# Recognizing a mixed polar and hydrophobic surface on excinuclease ABC subunit C

A surface that mixes aromatic rings, aliphatic side chains and carboxylates poses a double problem: a binder must cover the nonpolar parts while replacing the hydrogen bonds that polar groups lose when water leaves. Here a nanobody faced such a site, built of strands, helices and loops, on excinuclease ABC subunit C from Algoriphagus. All structures and changes in binding were computed, and none was measured.

Target sequence: MPCYFYILYSTKLDKFYVGHTCEDLGERVRKHLTNHQGFTSKAKDWELVYFEEYNDKKEAFSRERQVKSWKSKKRIKELIESKS

Starting nanobody: QVQLQESGGGLVAAGGSLRLSCAASGNIFNRHVVGWYRQAPGKERELVASILTSTLINYADSVKGRFTISRDNAKNTVYLAMASLKPEDTAVYYCAAGRPSDWRGLERGTDPPAYWGQGTQVTVSS

Numbering runs sequentially along each chain, without an antibody scheme. At the start, the binder's CDR1 met target Y50, F51 and the backbone around I80. CDR2 engaged target Y4, F51 and E53, while CDR3 lay against target G26 and E47 to V49. All substitutions were in the binder, and each mutant was built from and compared with the incumbent, the best design so far.

## R31Y+P100R

R31 in CDR1 packed against target Y50 and hydrogen-bonded to the target backbone at L79, I80 and S82. P100 in CDR3 rested on target L48 and V49. Replacing both was predicted to destabilize the complex greatly, and no reliable pose emerged. Tyrosine probably could not reproduce arginine's several hydrogen bonds, and a charge may have suited the aliphatic patch poorly.

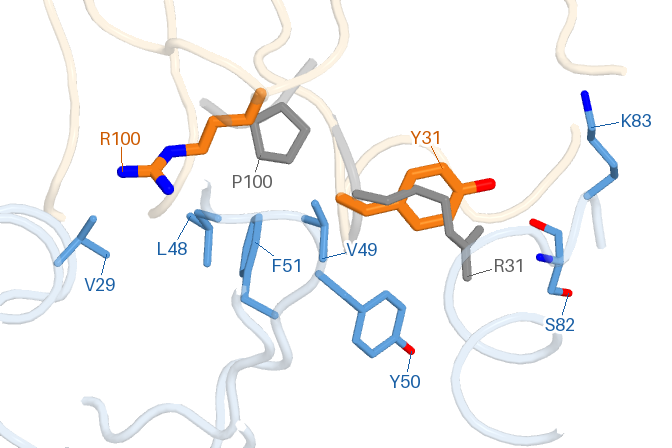
R31Y+P100R laid onto the earlier pose near target L48, V49 and Y50, with old side chains gray, new ones orange and target residues blue. Here and below, any dashes link polar atoms that lie close in one sampled model; some don't hold up in repeat predictions, and the text doesn't count them.

## N30L+T55M+W103Y

N30 in CDR1 lay on target Y50 and hydrogen-bonded to the F51 backbone through both its main chain and its side chain. T55 in CDR2 bonded to target Y4, and W103 in CDR3 covered target G26. This mutant was predicted to destabilize the complex, leaving its placement uncertain. Neither leucine nor methionine can supply the original side-chain hydrogen bonds, a plausible cost.

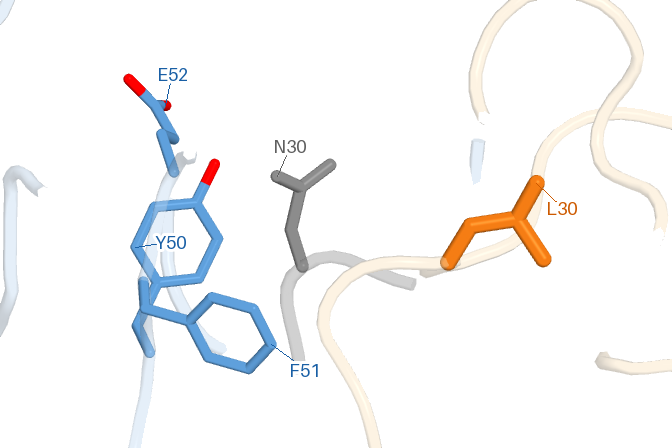
N30L laid onto the earlier pose beside target Y50, F51 and E52.

## N30T+T53S

N30 held the target's F51 backbone, while T53 in CDR2 bonded to target Y4 and packed against Y4 and F51. Though conservative, the pair was predicted to destabilize the complex severely, with no dependable pose. Threonine may lack asparagine's reach, and serine keeps threonine's hydroxyl but loses the methyl available for packing.

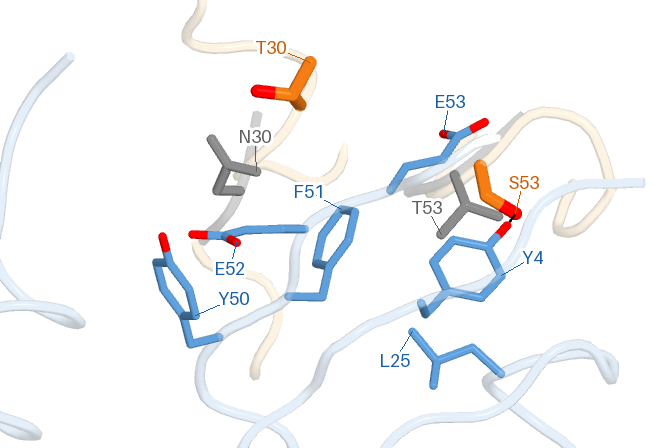
N30T+T53S near target Y4, Y50 and F51.

## S54P+G98A

S54 in CDR2 bonded to target E53 through both backbone and side chain, whereas G98 in CDR3 had no lasting contact. The prediction was a destabilized complex without a settled geometry. Proline has neither a hydroxyl nor a backbone NH to offer a carboxylate, although alanine might also have disturbed CDR3.

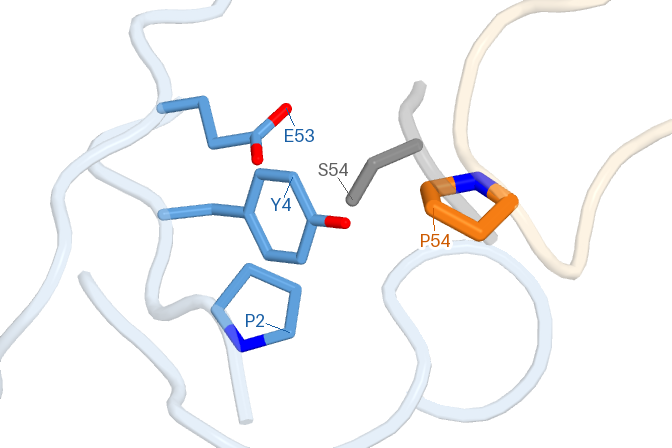
S54P beside target P2, Y4 and E53.

## I28V+F29L+H32Y

Within CDR1, I28 made no persistent contact, and F29 and H32 only grazed target F51. Together these substitutions were predicted to stabilize the complex greatly, and the mutant became the incumbent.

L29 still only brushed F51, and V28 and Y32 had no regular partner. The changes appeared elsewhere: binder N27 gained a hydrogen bond to the target's I80 backbone, and R31 now packed on I80, giving up its bond there and its packing on Y50. Framework R71 exchanged a salt bridge with target E53 for packing on F51. The trio may have reshaped the loop to seat its neighbors better, but no single member could be credited.

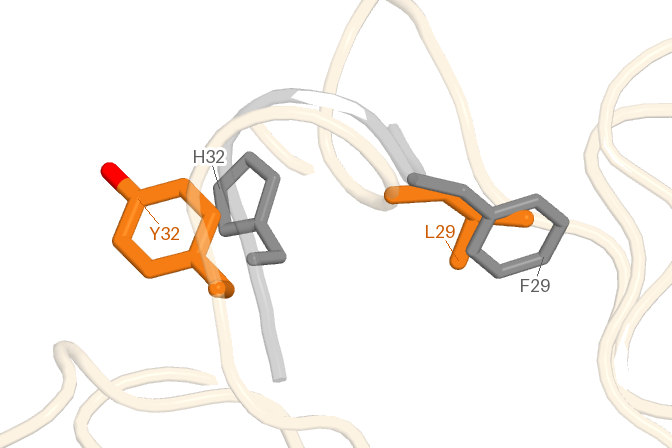
F29L and H32Y, with no target residue close enough to be drawn.

## L29R+R31L+L52I

L29 skimmed target F51, R31 lay against target I80, and L52 in CDR2 packed on F51. Changing all three was predicted to destabilize the complex sharply, and no credible pose remained. Leucine may have been too short to stand in for R31, or isoleucine's branch near the backbone may have fitted poorly at 52.

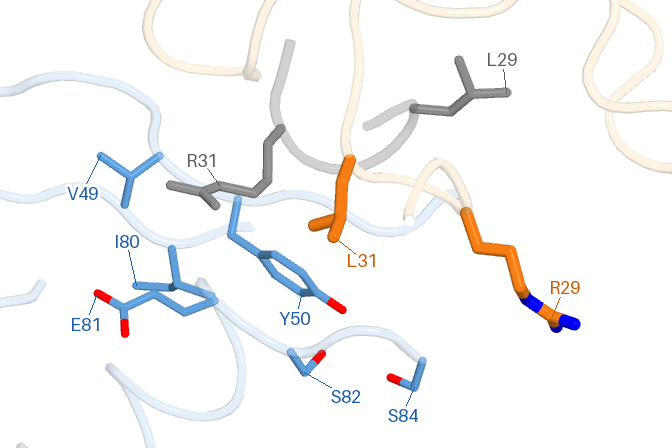
L29R and R31L near target Y50, I80 and S82.

## L29F+S54P+G105R

L29, at the margin of target F51, reverted to phenylalanine. S54 had bonded to target E53, and G105 in CDR3 had no steady partner. Strong destabilization was predicted, with the binder's position unresolved. Proline again removed the groups that could donate to E53, though either companion might have added to the loss.

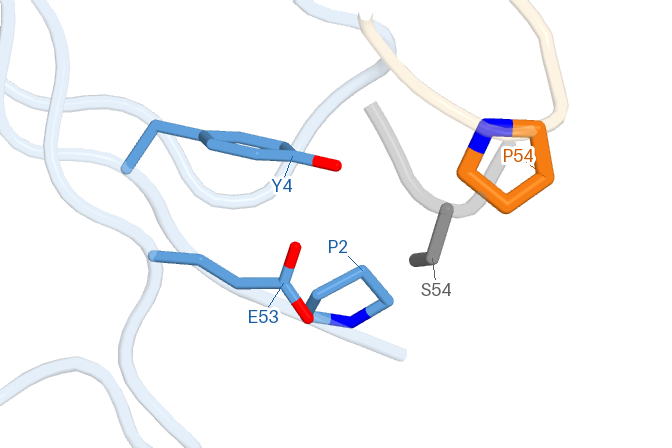
S54P near target E53, Y4 and P2.

## G26I+L29R

The binder's G26 in CDR1 lightly touched target K83 and S84, as L29 did target F51. The pair was predicted to destabilize the complex. I26 packed on K83 and R29 still grazed F51. Binder N27 reached target S84 and R31 regained target Y50 and S82, but the N27 bond to target I80 disappeared, as did packing by R71 on target F51 and W103 on target R30. The added contacts apparently did not repay those lost.

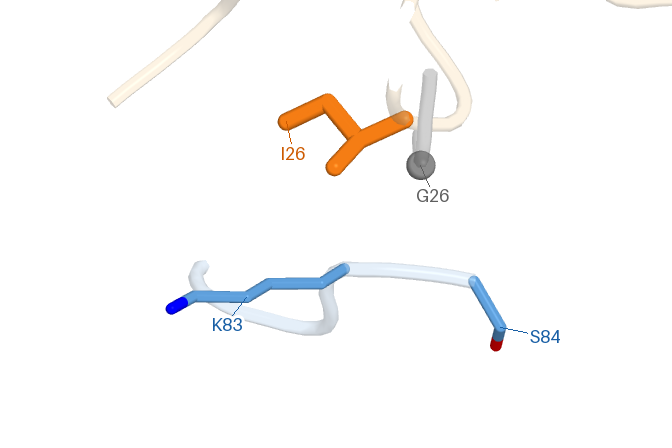
G26I beside target K83 and S84.

## L52V+T55M

L52 packed against target F51, and T55 hydrogen-bonded to target Y4. A large destabilization was predicted for this CDR2 mutant, which found no convincing pose. Valine may have fallen short of the ring, while methionine removed a hydroxyl suited to the tyrosine.

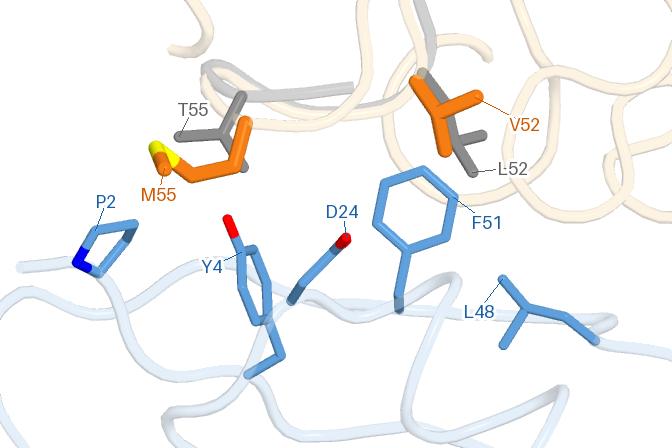
L52V+T55M near target Y4, L48 and F51.

## S54N+P100Y+W103F

S54 bonded to target E53, P100 rested on target L48, and W103 lay against target V29 and R30. The combination was predicted to destabilize the complex heavily, and its geometry was left in doubt. Asparagine may have placed its donor too far out, or phenylalanine covered less of the helix, but the three effects could not be separated.

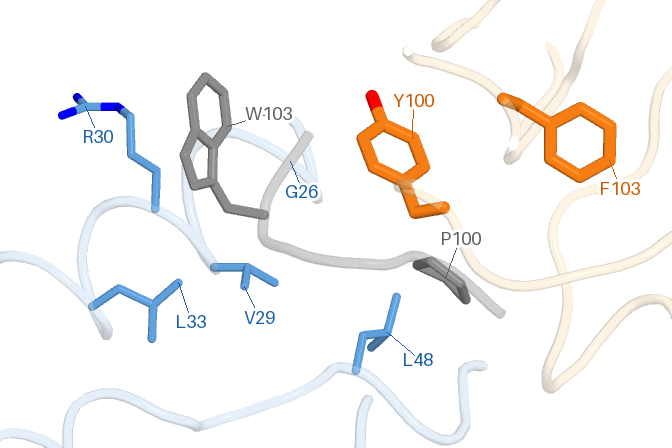
P100Y and W103F laid onto the earlier pose near target V29, R30 and L48.

## G26A+L29R+S54V

Binder G26 and L29 had only glancing contacts, with target K83 and S84 and with F51 respectively, while S54 bonded to target E53. This mutant was predicted to destabilize the complex greatly. R29 still brushed F51, but A26 and V54 had no lasting contacts. Binder T53 lost its bond to target Y4 and its packing on F51, and N27 lost its bond to target I80, although R31 gained target Y50 and S101 gained target E47. Removing the hydroxyl at 54 may have loosened the adjoining part of CDR2.

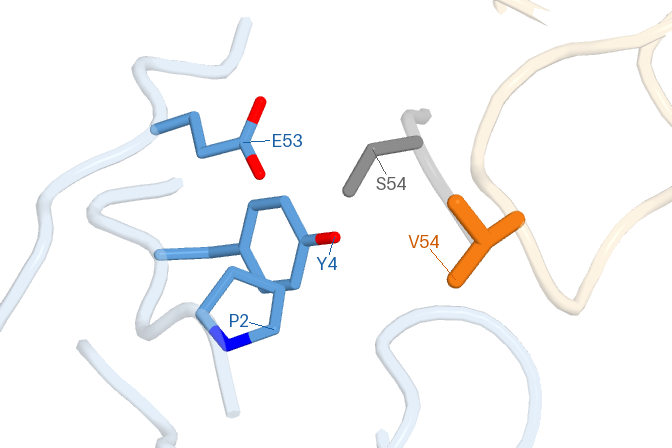
S54V beside target P2, Y4 and E53.

## N27D+N30S+R31Y

N27 and N30 bonded to the target backbone at I80 and F51, and R31 packed on I80. Substituting all three was predicted to destabilize the complex profoundly, with no trustworthy pose. Aspartate cannot donate to a backbone carbonyl as asparagine can, and serine is shorter, so CDR1 may have lost two attachments at once.

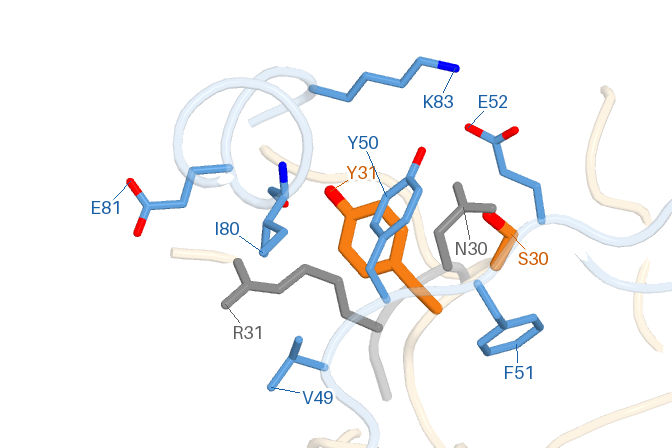
N30S and R31Y laid onto the earlier pose near target Y50, F51 and I80.

## L29Y+R31L

L29 sat at the edge of target F51, and R31 lay along target I80. Here the complex was predicted to be much less stable, and the binder could not be placed reliably. Arginine's long, flexible chain may fit this spot better than leucine, though a ring at 29 might also have distorted the loop.

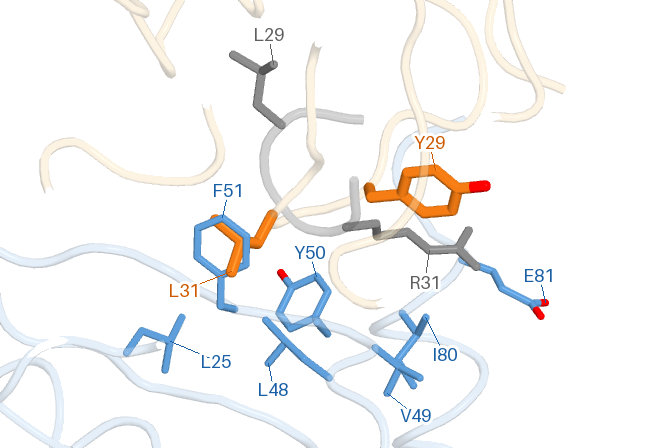
L29Y+R31L laid onto the earlier pose near target Y50, F51 and I80.

## L56S+P113V

L56 in CDR2 packed on target L25, and P113 in CDR3 had no regular contact. Predicted stability was essentially unchanged, so the incumbent stayed. S56 hydrogen-bonded to target D24, while V113 found no partner. A polar contact seems to have replaced a nonpolar one at about equal value.

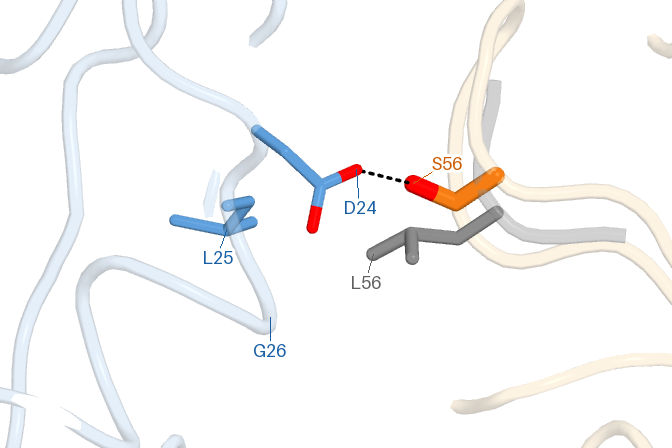
L56S beside target D24, L25 and G26.

## L29P+L52I

L29 touched target F51 faintly, whereas L52 packed against it. These substitutions were predicted to destabilize the complex substantially, and the binder adopted a different pose. I52 still packed on F51, but P29 had no steady contact. Proline may have bent CDR1, or isoleucine may have shifted the fit against the ring.

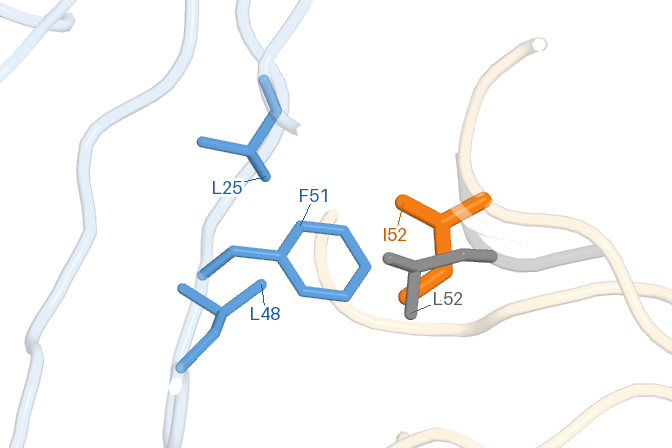
L52I near target L25, L48 and F51.

## L56S+P100Y

L56 lay on target L25 and P100 on target L48. This pair was predicted to stabilize the complex, and it was carried forward as the new incumbent.

S56 again bonded to target D24. Y100 packed on target G26, V29 and L48 and hydrogen-bonded to the G26 backbone. Binder L52 gained packing on target L25 and L48, while S54 lost its backbone bond to target E53 and W103 its packing on target R30. Since L56S had been neutral alongside P113V, tyrosine was the likelier contributor, its ring covering nonpolar surface while its hydroxyl met the backbone. The earlier loss with P100Y may therefore have come from S54N or W103F.

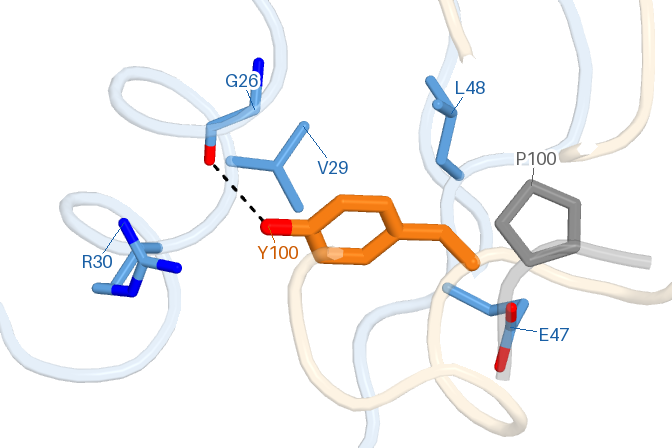
P100Y among target G26, V29 and L48.

## Y32K+Y100R

Y32 in CDR1 now grazed target F51, and Y100 spanned target G26, V29 and L48. Introducing the two positive charges was predicted to destabilize the complex greatly. K32 had no persistent contact, while R100 packed against target E47 and formed a salt bridge with it. Binder S101 gained packing and a backbone hydrogen bond at target L48, but L52 lost target L25. The salt bridge probably could not compensate for the ring's lost contacts, though Y32K may have shared the cost.

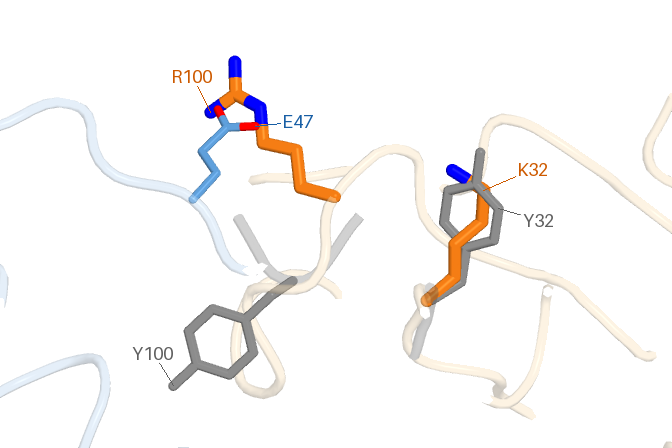
Y32K+Y100R near target E47, with the old binder laid onto the new pose.

## The resulting design

The best design carried I28V+F29L+H32Y+L56S+P100Y. Its interface was modelled with confidence, and its complex was predicted to be far more stable than the starting one.

Final nanobody: QVQLQESGGGLVAAGGSLRLSCAASGNVLNRYVVGWYRQAPGKERELVASILTSTSINYADSVKGRFTISRDNAKNTVYLAMASLKPEDTAVYYCAAGRYSDWRGLERGTDPPAYWGQGTQVTVSS

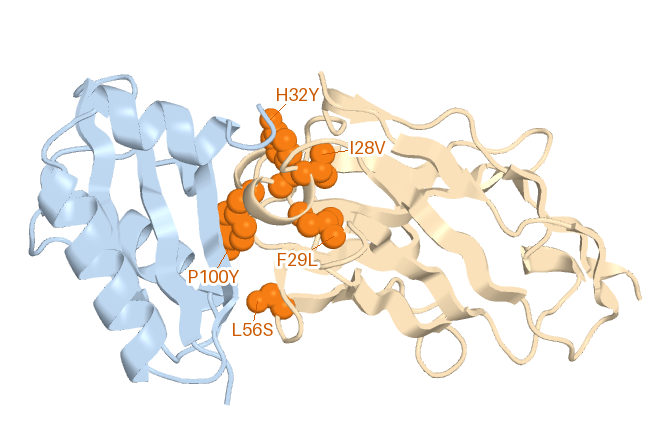
The whole final complex, with the target pale blue, the binder pale orange and side chains that differ from the start as orange spheres.

## What the target asked of a binder

Because substitutions came in groups, these preferences remained inferences. In CDR1, the predictions favored asparagines at 27 and 30, whose amides could bond to the target backbone at I80 and F51, and a long arginine at 31 against I80. V28, L29 and Y32 were favored together despite scant contact with the target.

In CDR2, they favored leucine at 52 against target L25, L48 and F51, followed by small hydroxyl side chains: T53 and T55 for target Y4, and S54 for target E53. Position 56 accepted either leucine against target L25 or serine bonded to D24. Framework R71 added packing on target F51. In CDR3, tyrosine at 100 suited the patch formed by target G26, V29 and L48, while R99 and S101 met target E47.

The predictions disfavored mutants that replaced the CDR1 amides or R31, altered CDR2 positions 52 to 55, shrank W103, or put arginine at 29 or 100. Overall, they favored preserving the short polar contacts and covering the adjacent nonpolar surface over trading that coverage for a salt bridge.